User: The target is the copper chaperone CopZ from Bacillaceae.

Target sequence: MKETLKVEGMTCSCCVGKVEKSINQLDGVSSIKIDVDHKEVQVSFNKETVSLGQIKEKIEEEGYKVI

Starting nanobody, numbered sequentially along the chain: QVQLVESGGGLVQPGGSLRLSCAASGFTFSVAEMGWYRQAPGKQRELVARFDSRGRTDYADSVKGRFTISGDNAKNTVYLQMNSLKPEDTAVYYCNANETDESARMLYVYYWGQGTQVTVSS

Predicted structure:
Amino acid sequence: MKETLKVEGMTCSCCVGKVEKSINQLDGVSSIKIDVDHKEVQVSFNKETVSLGQIKEKIEEEGYKVI
Amino acid sequence: QVQLVESGGGLVQPGGSLRLSCAASGFTFSVAEMGWYRQAPGKQRELVARFDSRGRTDYADSVKGRFTISGDNAKNTVYLQMNSLKPEDTAVYYCNANETDESARMLYVYYWGQGTQVTVSS
């Protein structure tokens, strides 16, 4: 399953690392594509193992807002 | 479509060795780093070793001196030689790769394999 999230507050490469590190703690995520210029995070995941809500929660725990 | 395929896991006695392989294909951009993470039951996924396009390596303190990462950049393949294995090394080992395209969009793409089980038990 592939979903694109609009994420505010990602302004630099250090933000990218924090987001990736947080999401990769979840089991079932196979890829993460982070586009800083468009403020988008695209994730591919197994919906039987992880939910989009869990992914959003990890991003928001790092201090970024998922729209 | 990017694919990462891990192999080489298995059951081994303490003090034994295994060599993990990860073959990657389908990249659109330049591969910046490849490496290995592991996750034991009930624990968070942790970095084990990574290797960048300049040949620099980074290891977790718990595996330094025992594990060696190497790569074949022409084949987009990374290897993890694991020596002096301990029961604490038991985990699912995941291949990871990232791509970057900083020329156009500050685009960062991270890929994960499905994992290979390593079990160290007597």

All structures and effects here are computed, and none has been confirmed by experiment.

The first step is R105F/Y108F, in the binder's CDR3. What happens?

Model: Computed binding stays about the same, so the starting design remains the baseline. F108 keeps the tyrosine's packing against target V16 and its backbone hydrogen bond with I34, and also reaches S13. Binder position 105 only grazes the target before and after. The hydroxyl at 108 appears dispensable, at least in this pair.

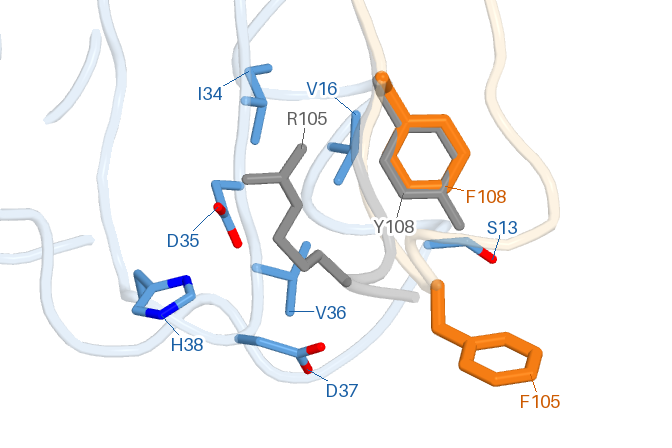
R105F/Y108F is shown with old side chains in gray, new ones in orange and target residues, including S13, V16, I34 and D37, in blue. In every panel, a dashed line is a polar contact in that particular model; the description keeps to bonds found in a majority of the models.

User: What about Y108Q?

Model: That change is expected to hurt. The tyrosine rests against target V16, whereas the glutamine variant has no reliably placed complex. A flexible polar side chain is probably a poor substitute for a ring beside that valine.

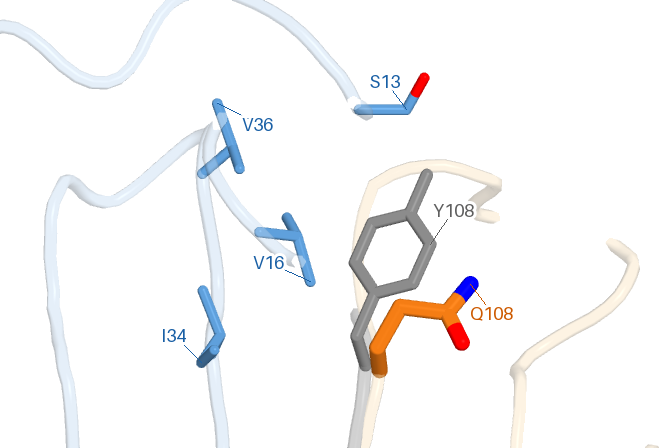
Y108Q is shown with target S13, V16, I34 and V36.

User: And R105N/L107N?

Model: Predicted affinity is lower. In the baseline, L107 lies against target K33 and D35, while R105 only brushes D35, D37 and H38. The variant's placement is uncertain. Losing the leucine's packing is a plausible cause, but the two changes cannot be separated.

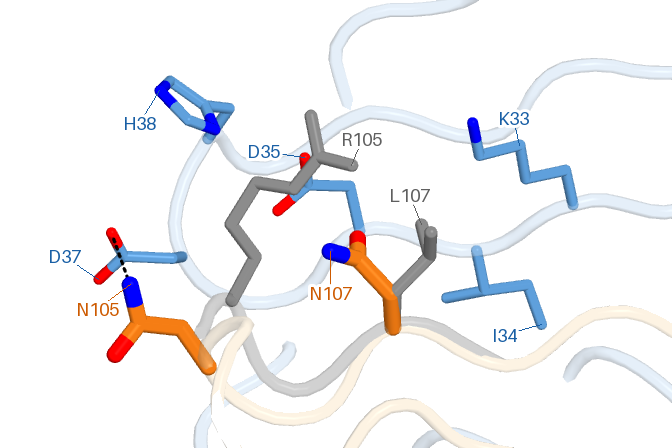
R105N/L107N appears with target K33, D35, D37 and H38.

User: How does Y111K fare?

Model: It is predicted to weaken binding. Y111, at the end of CDR3, contacts target S31, and with lysine there is no dependable pose to inspect. A long, positively charged side chain may be unsuitable here.

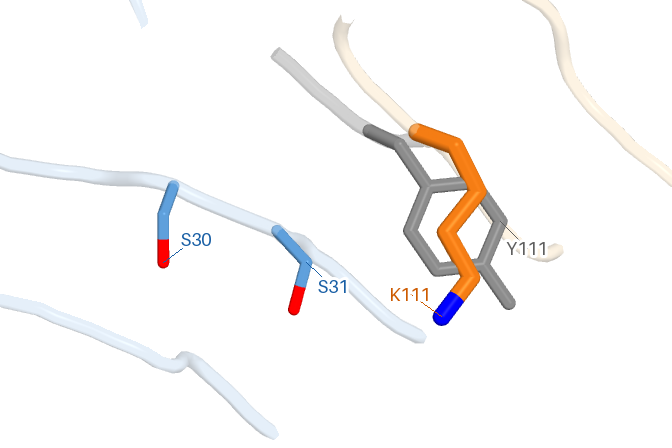
Y111K is drawn beside target S30 and S31.

User: What does L107I/Y108G do?

Model: Computed binding goes down, and the binder no longer settles into a clear position. Isoleucine resembles the leucine beside target K33 and D35, but glycine removes the ring that covers V16 and loosens a backbone that pairs with I34. Y108G is the likelier cause, though this step does not isolate it.

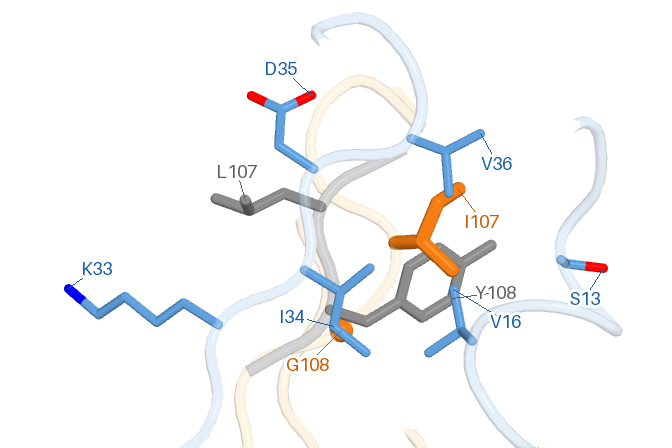
L107I/Y108G is shown near target V16, K33, I34 and D35.

User: How about V109E/Y110D?

Model: The pair is expected to hurt. Binder V109 touches target K33, and binder Y110 sits against V16, E20 and I32. The new contacts cannot be read with confidence, but aspartate would offer little nonpolar surface and might repel target E20.

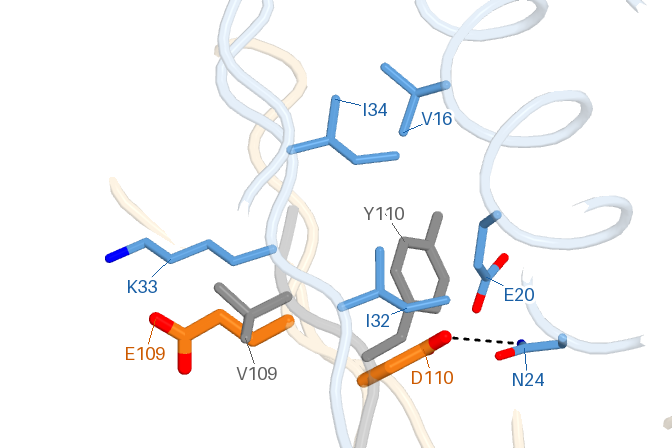
V109E/Y110D appears with target V16, E20, I32 and K33.

User: What comes of M106R/Y110F?

Model: Predicted affinity is higher, and this becomes the baseline. R106 keeps the methionine's packing and backbone hydrogen bond with target V36, adding a salt bridge to D37 and a hydrogen bond to the T11 backbone. F110 meets target V16, E20 and I32 as tyrosine does, and still pairs with the I32 backbone. The gain could come from the new polar contacts, the less polar ring or both.

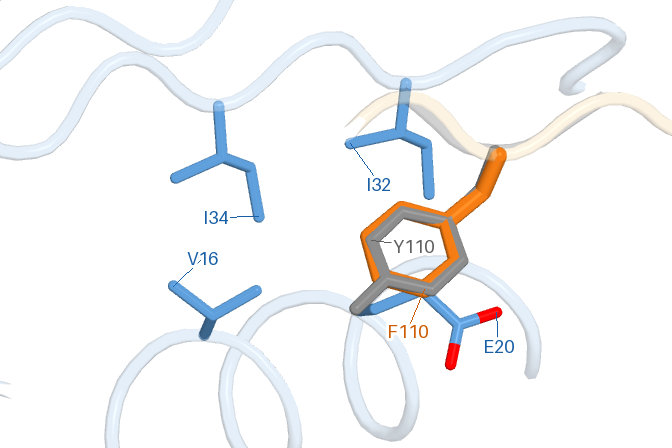
Y110F is shown with target V16, E20, I32 and I34.

User: And F110R?

Model: Computed binding drops sharply, leaving no trustworthy pose. Arginine could in principle pair with target E20, but the phenylalanine also covers V16 and I32. That hydrophobic packing seems to matter more than a complementary charge.

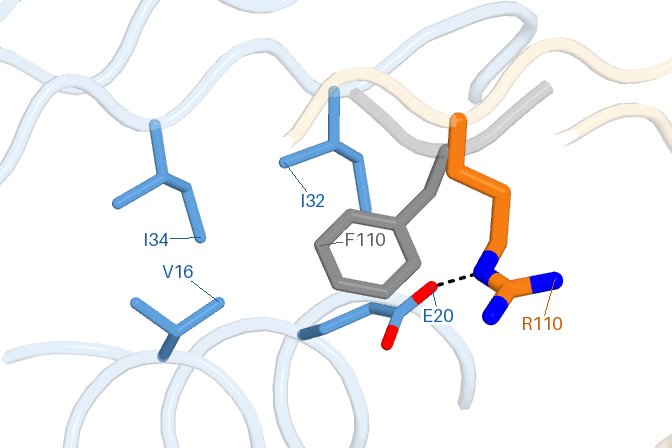
F110R is drawn among target V16, E20, I32 and I34.

User: What happens with L107N/Y108I?

Model: These changes are predicted to weaken binding. N107 only skims target K33 and D35, where leucine packs. I108 retains target V16 and the backbone bond with I34, but loses the V36 contact that tyrosine makes in this baseline. Binder F110 gains contact with target I34, and binder W112 with E20 and I32, apparently without making up the loss.

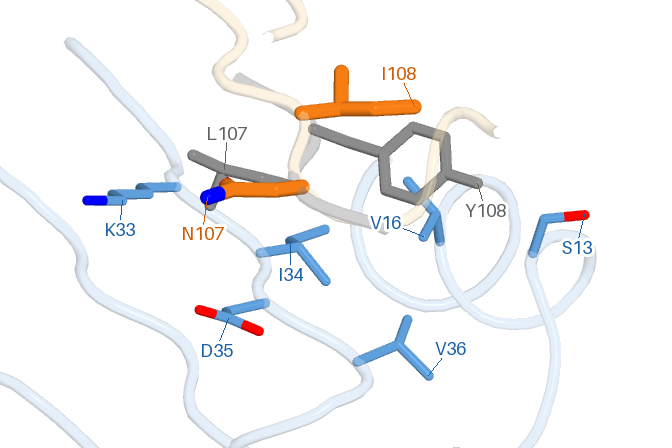
L107N/Y108I is shown with target V16, K33, I34, D35 and V36.

User: What is the effect of Y111S?

Model: Predicted affinity is much higher, so Y111S joins the baseline. Tyrosine leans on target S31, whereas serine hardly reaches S30 or S31. The new contacts arise in the binder's framework: R45 hydrogen-bonds to target N24, and W112 settles against target S31 and I32. A small residue at 111 may let its neighbours fit more closely, so a side chain that touches the target is not necessarily useful.

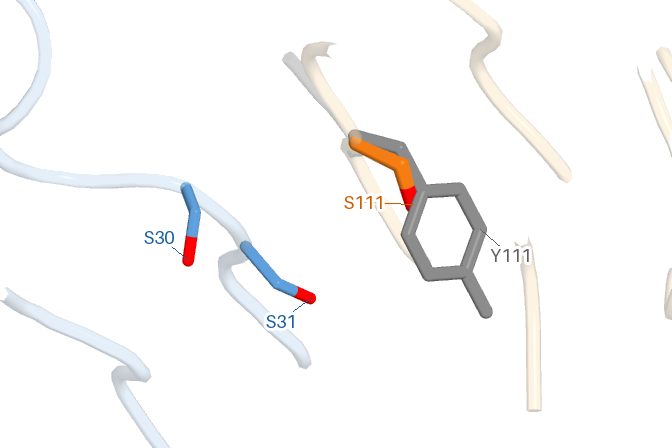
Y111S appears beside target S30 and S31.

User: How does A104P fare?

Model: It is expected to help and is carried forward. Neither alanine nor proline makes a persistent target contact at this CDR3 position, so contacts do not explain the result. Proline might restrain the loop in a suitable shape.

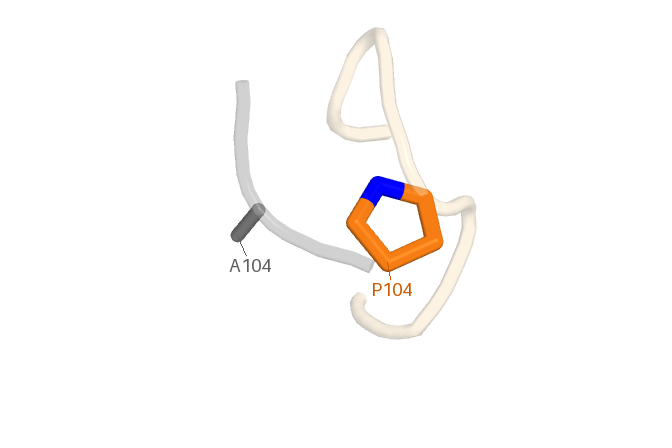
A104P is shown with the old binder laid onto the new pose and no target residue close enough to draw.

User: And L107S/V109F?

Model: Computed binding goes down steeply. Binder L107 and V109 both rest against target K33, and the variant cannot be placed reliably. Serine may remove packing on one side of that lysine while phenylalanine crowds the other, but either change could dominate.

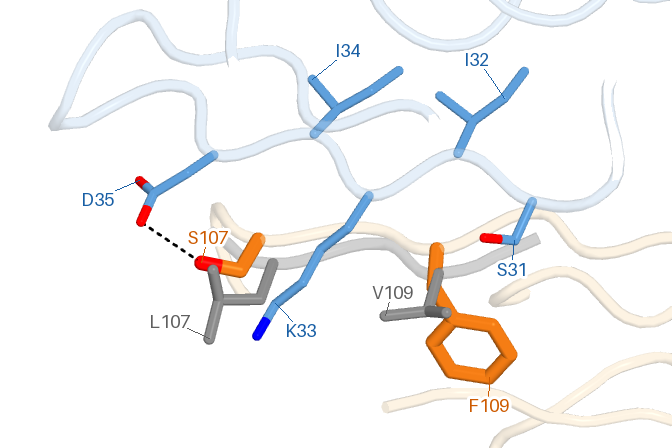
L107S/V109F is drawn along target residues S31 to D35.

User: What about F110W?

Model: Predicted affinity is lower. Tryptophan keeps the contacts with target V16, E20 and I32 and extends to I34, but binder W112 loses its contact with E20. The larger ring may gain surface at its neighbour's expense.

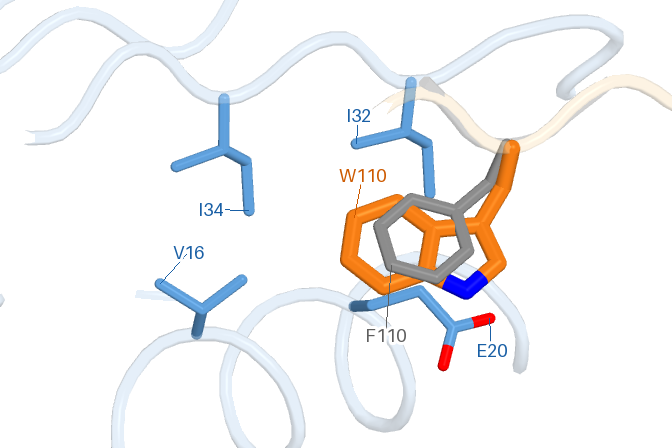
F110W is shown with target V16, E20, I32 and I34.

User: What does R106M/L107V do?

Model: The pair is predicted to strengthen binding and becomes the baseline. Restoring methionine gives up the salt bridge to target D37, but M106 lies against both V36 and D37 and keeps the backbone bond with V36. V107 still contacts target K33, though no longer D35. Binder Y108 also loses target V36, and binder W112 loses S31, so the contacts do not readily explain the gain. The salt bridge appears unnecessary, although neither change can be credited alone.

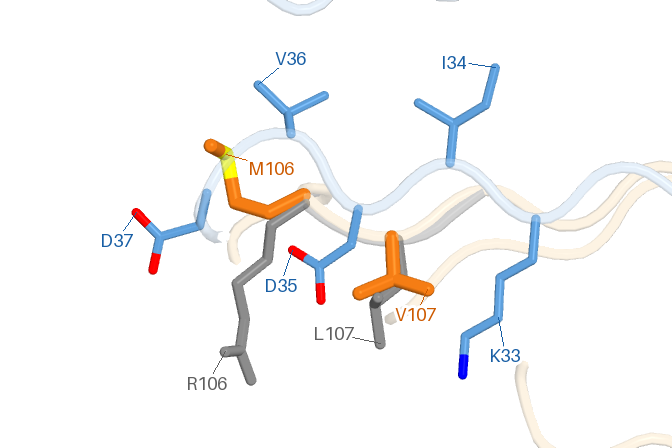
R106M/L107V appears with target K33, D35, V36 and D37.

User: How about V107N/Y108M?

Model: This is expected to hurt considerably. N107 loses the valine's packing against target K33 and only brushes I34 and D35. M108 preserves the tyrosine's contact with target V16 and backbone bond with I34, while binder Q44 parts from target Q25. The polar residue at 107, the missing ring at 108 or both may be responsible.

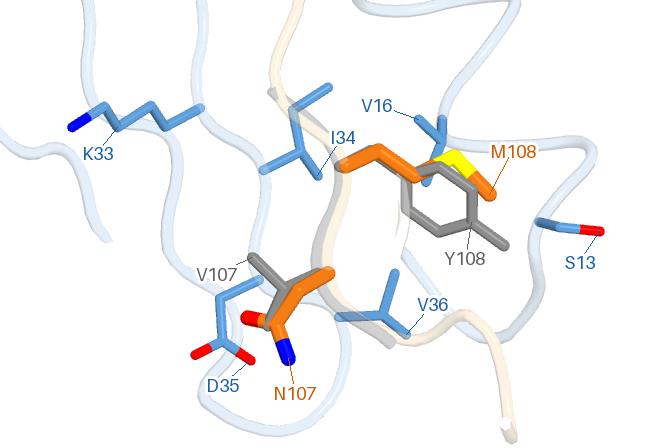
V107N/Y108M is shown near target V16, K33, I34 and D35.

User: What happens with F110I?

Model: Predicted affinity is far lower. Isoleucine keeps the contact with target E20 and the backbone bond with I32, but no longer packs against V16 or I32. The framework contacts shift too: binder Y37 hydrogen-bonds to target E20, and binder R45 engages target N24 more closely as W112 leaves it. Hydrophobicity alone seems insufficient at 110 without the reach of a ring.

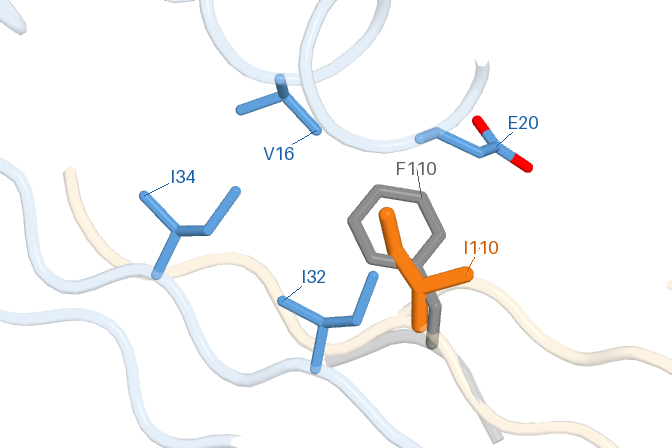
F110I is drawn among target V16, E20, I32 and I34.

User: And V107I/F110Y?

Model: Computed binding is essentially unchanged, and the baseline keeps V107 and F110. I107 touches target D35 as well as K33, and Y110 makes the same contacts as phenylalanine. These conservative changes seem tolerated together, though opposing effects could cancel.

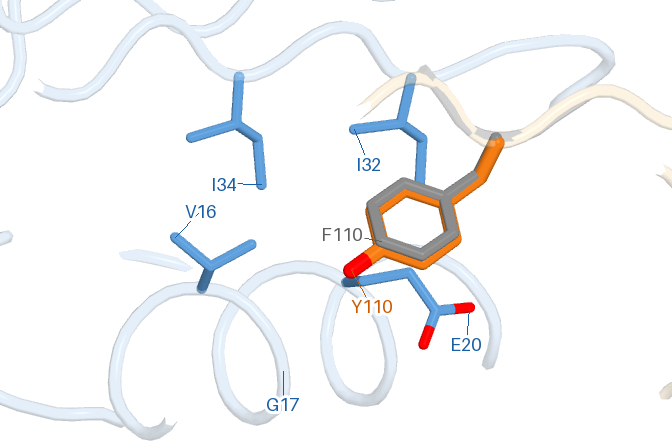
F110Y is shown with target V16, G17, E20, I32 and I34.

User: What is the effect of Y108N?

Model: It is predicted to weaken binding. Like tyrosine, asparagine touches target V16 and pairs with the I34 backbone, but binder V107 loses target K33 and binder W112 loses E20. The ring may help seat the surrounding stretch of the binder.

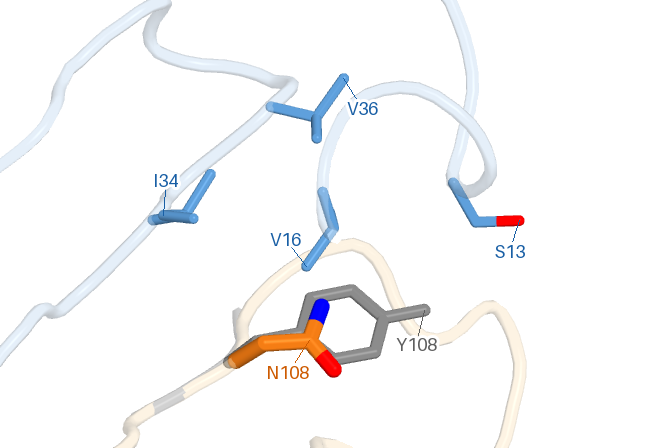
Y108N appears with target S13, V16, I34 and V36.

User: Which design comes out best overall?

Model: It is the one carrying A104P/L107V/Y110F/Y111S, with predicted affinity much higher than at the start and a confidently modelled interface.

Its sequence is: QVQLVESGGGLVQPGGSLRLSCAASGFTFSVAEMGWYRQAPGKQRELVARFDSRGRTDYADSVKGRFTISGDNAKNTVYLQMNSLKPEDTAVYYCNANETDESPRMVYVFSWGQGTQVTVSS

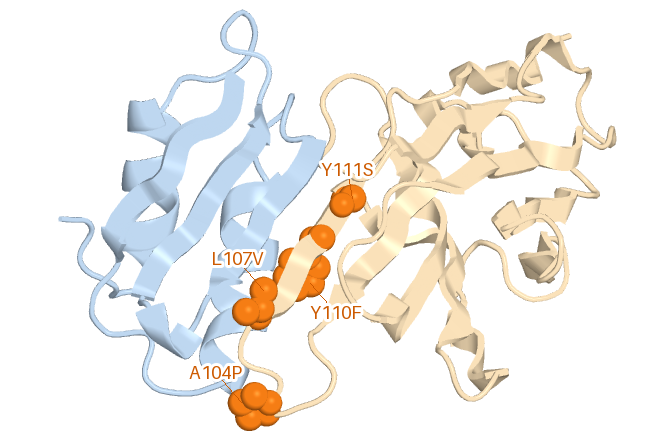
The whole final complex is shown with the target in pale blue, the binder in pale orange and the side chains that differ from the start as orange spheres.

User: So what does this target want from a binder?

Model: The predictions favor an extended CDR3 running alongside the target's strand. Binder M106, Y108, F110 and the adjoining framework W112 form backbone hydrogen bonds with target V36, I34, I32 and S30, respectively. Other framework residues add support: Q39 bonds to target D27, Q44 rests against Q25, and R45 bonds to N24 and the V29 backbone.

Among binder side chains, they favor phenylalanine or tyrosine at 110, covering target V16, E20 and I32, and an aromatic ring at 108 beside V16. The best designs have modest aliphatic residues at 107 and 109 around target K33, serine at 111 and proline at 104. Methionine serves at 106 without a salt bridge.

The predictions argue against charged residues, isoleucine or tryptophan at 110, polar amides at 108 and lysine at 111. Small polar residues at 107, and glutamate or phenylalanine at 109, also look unfavorable, though that evidence comes only from paired changes.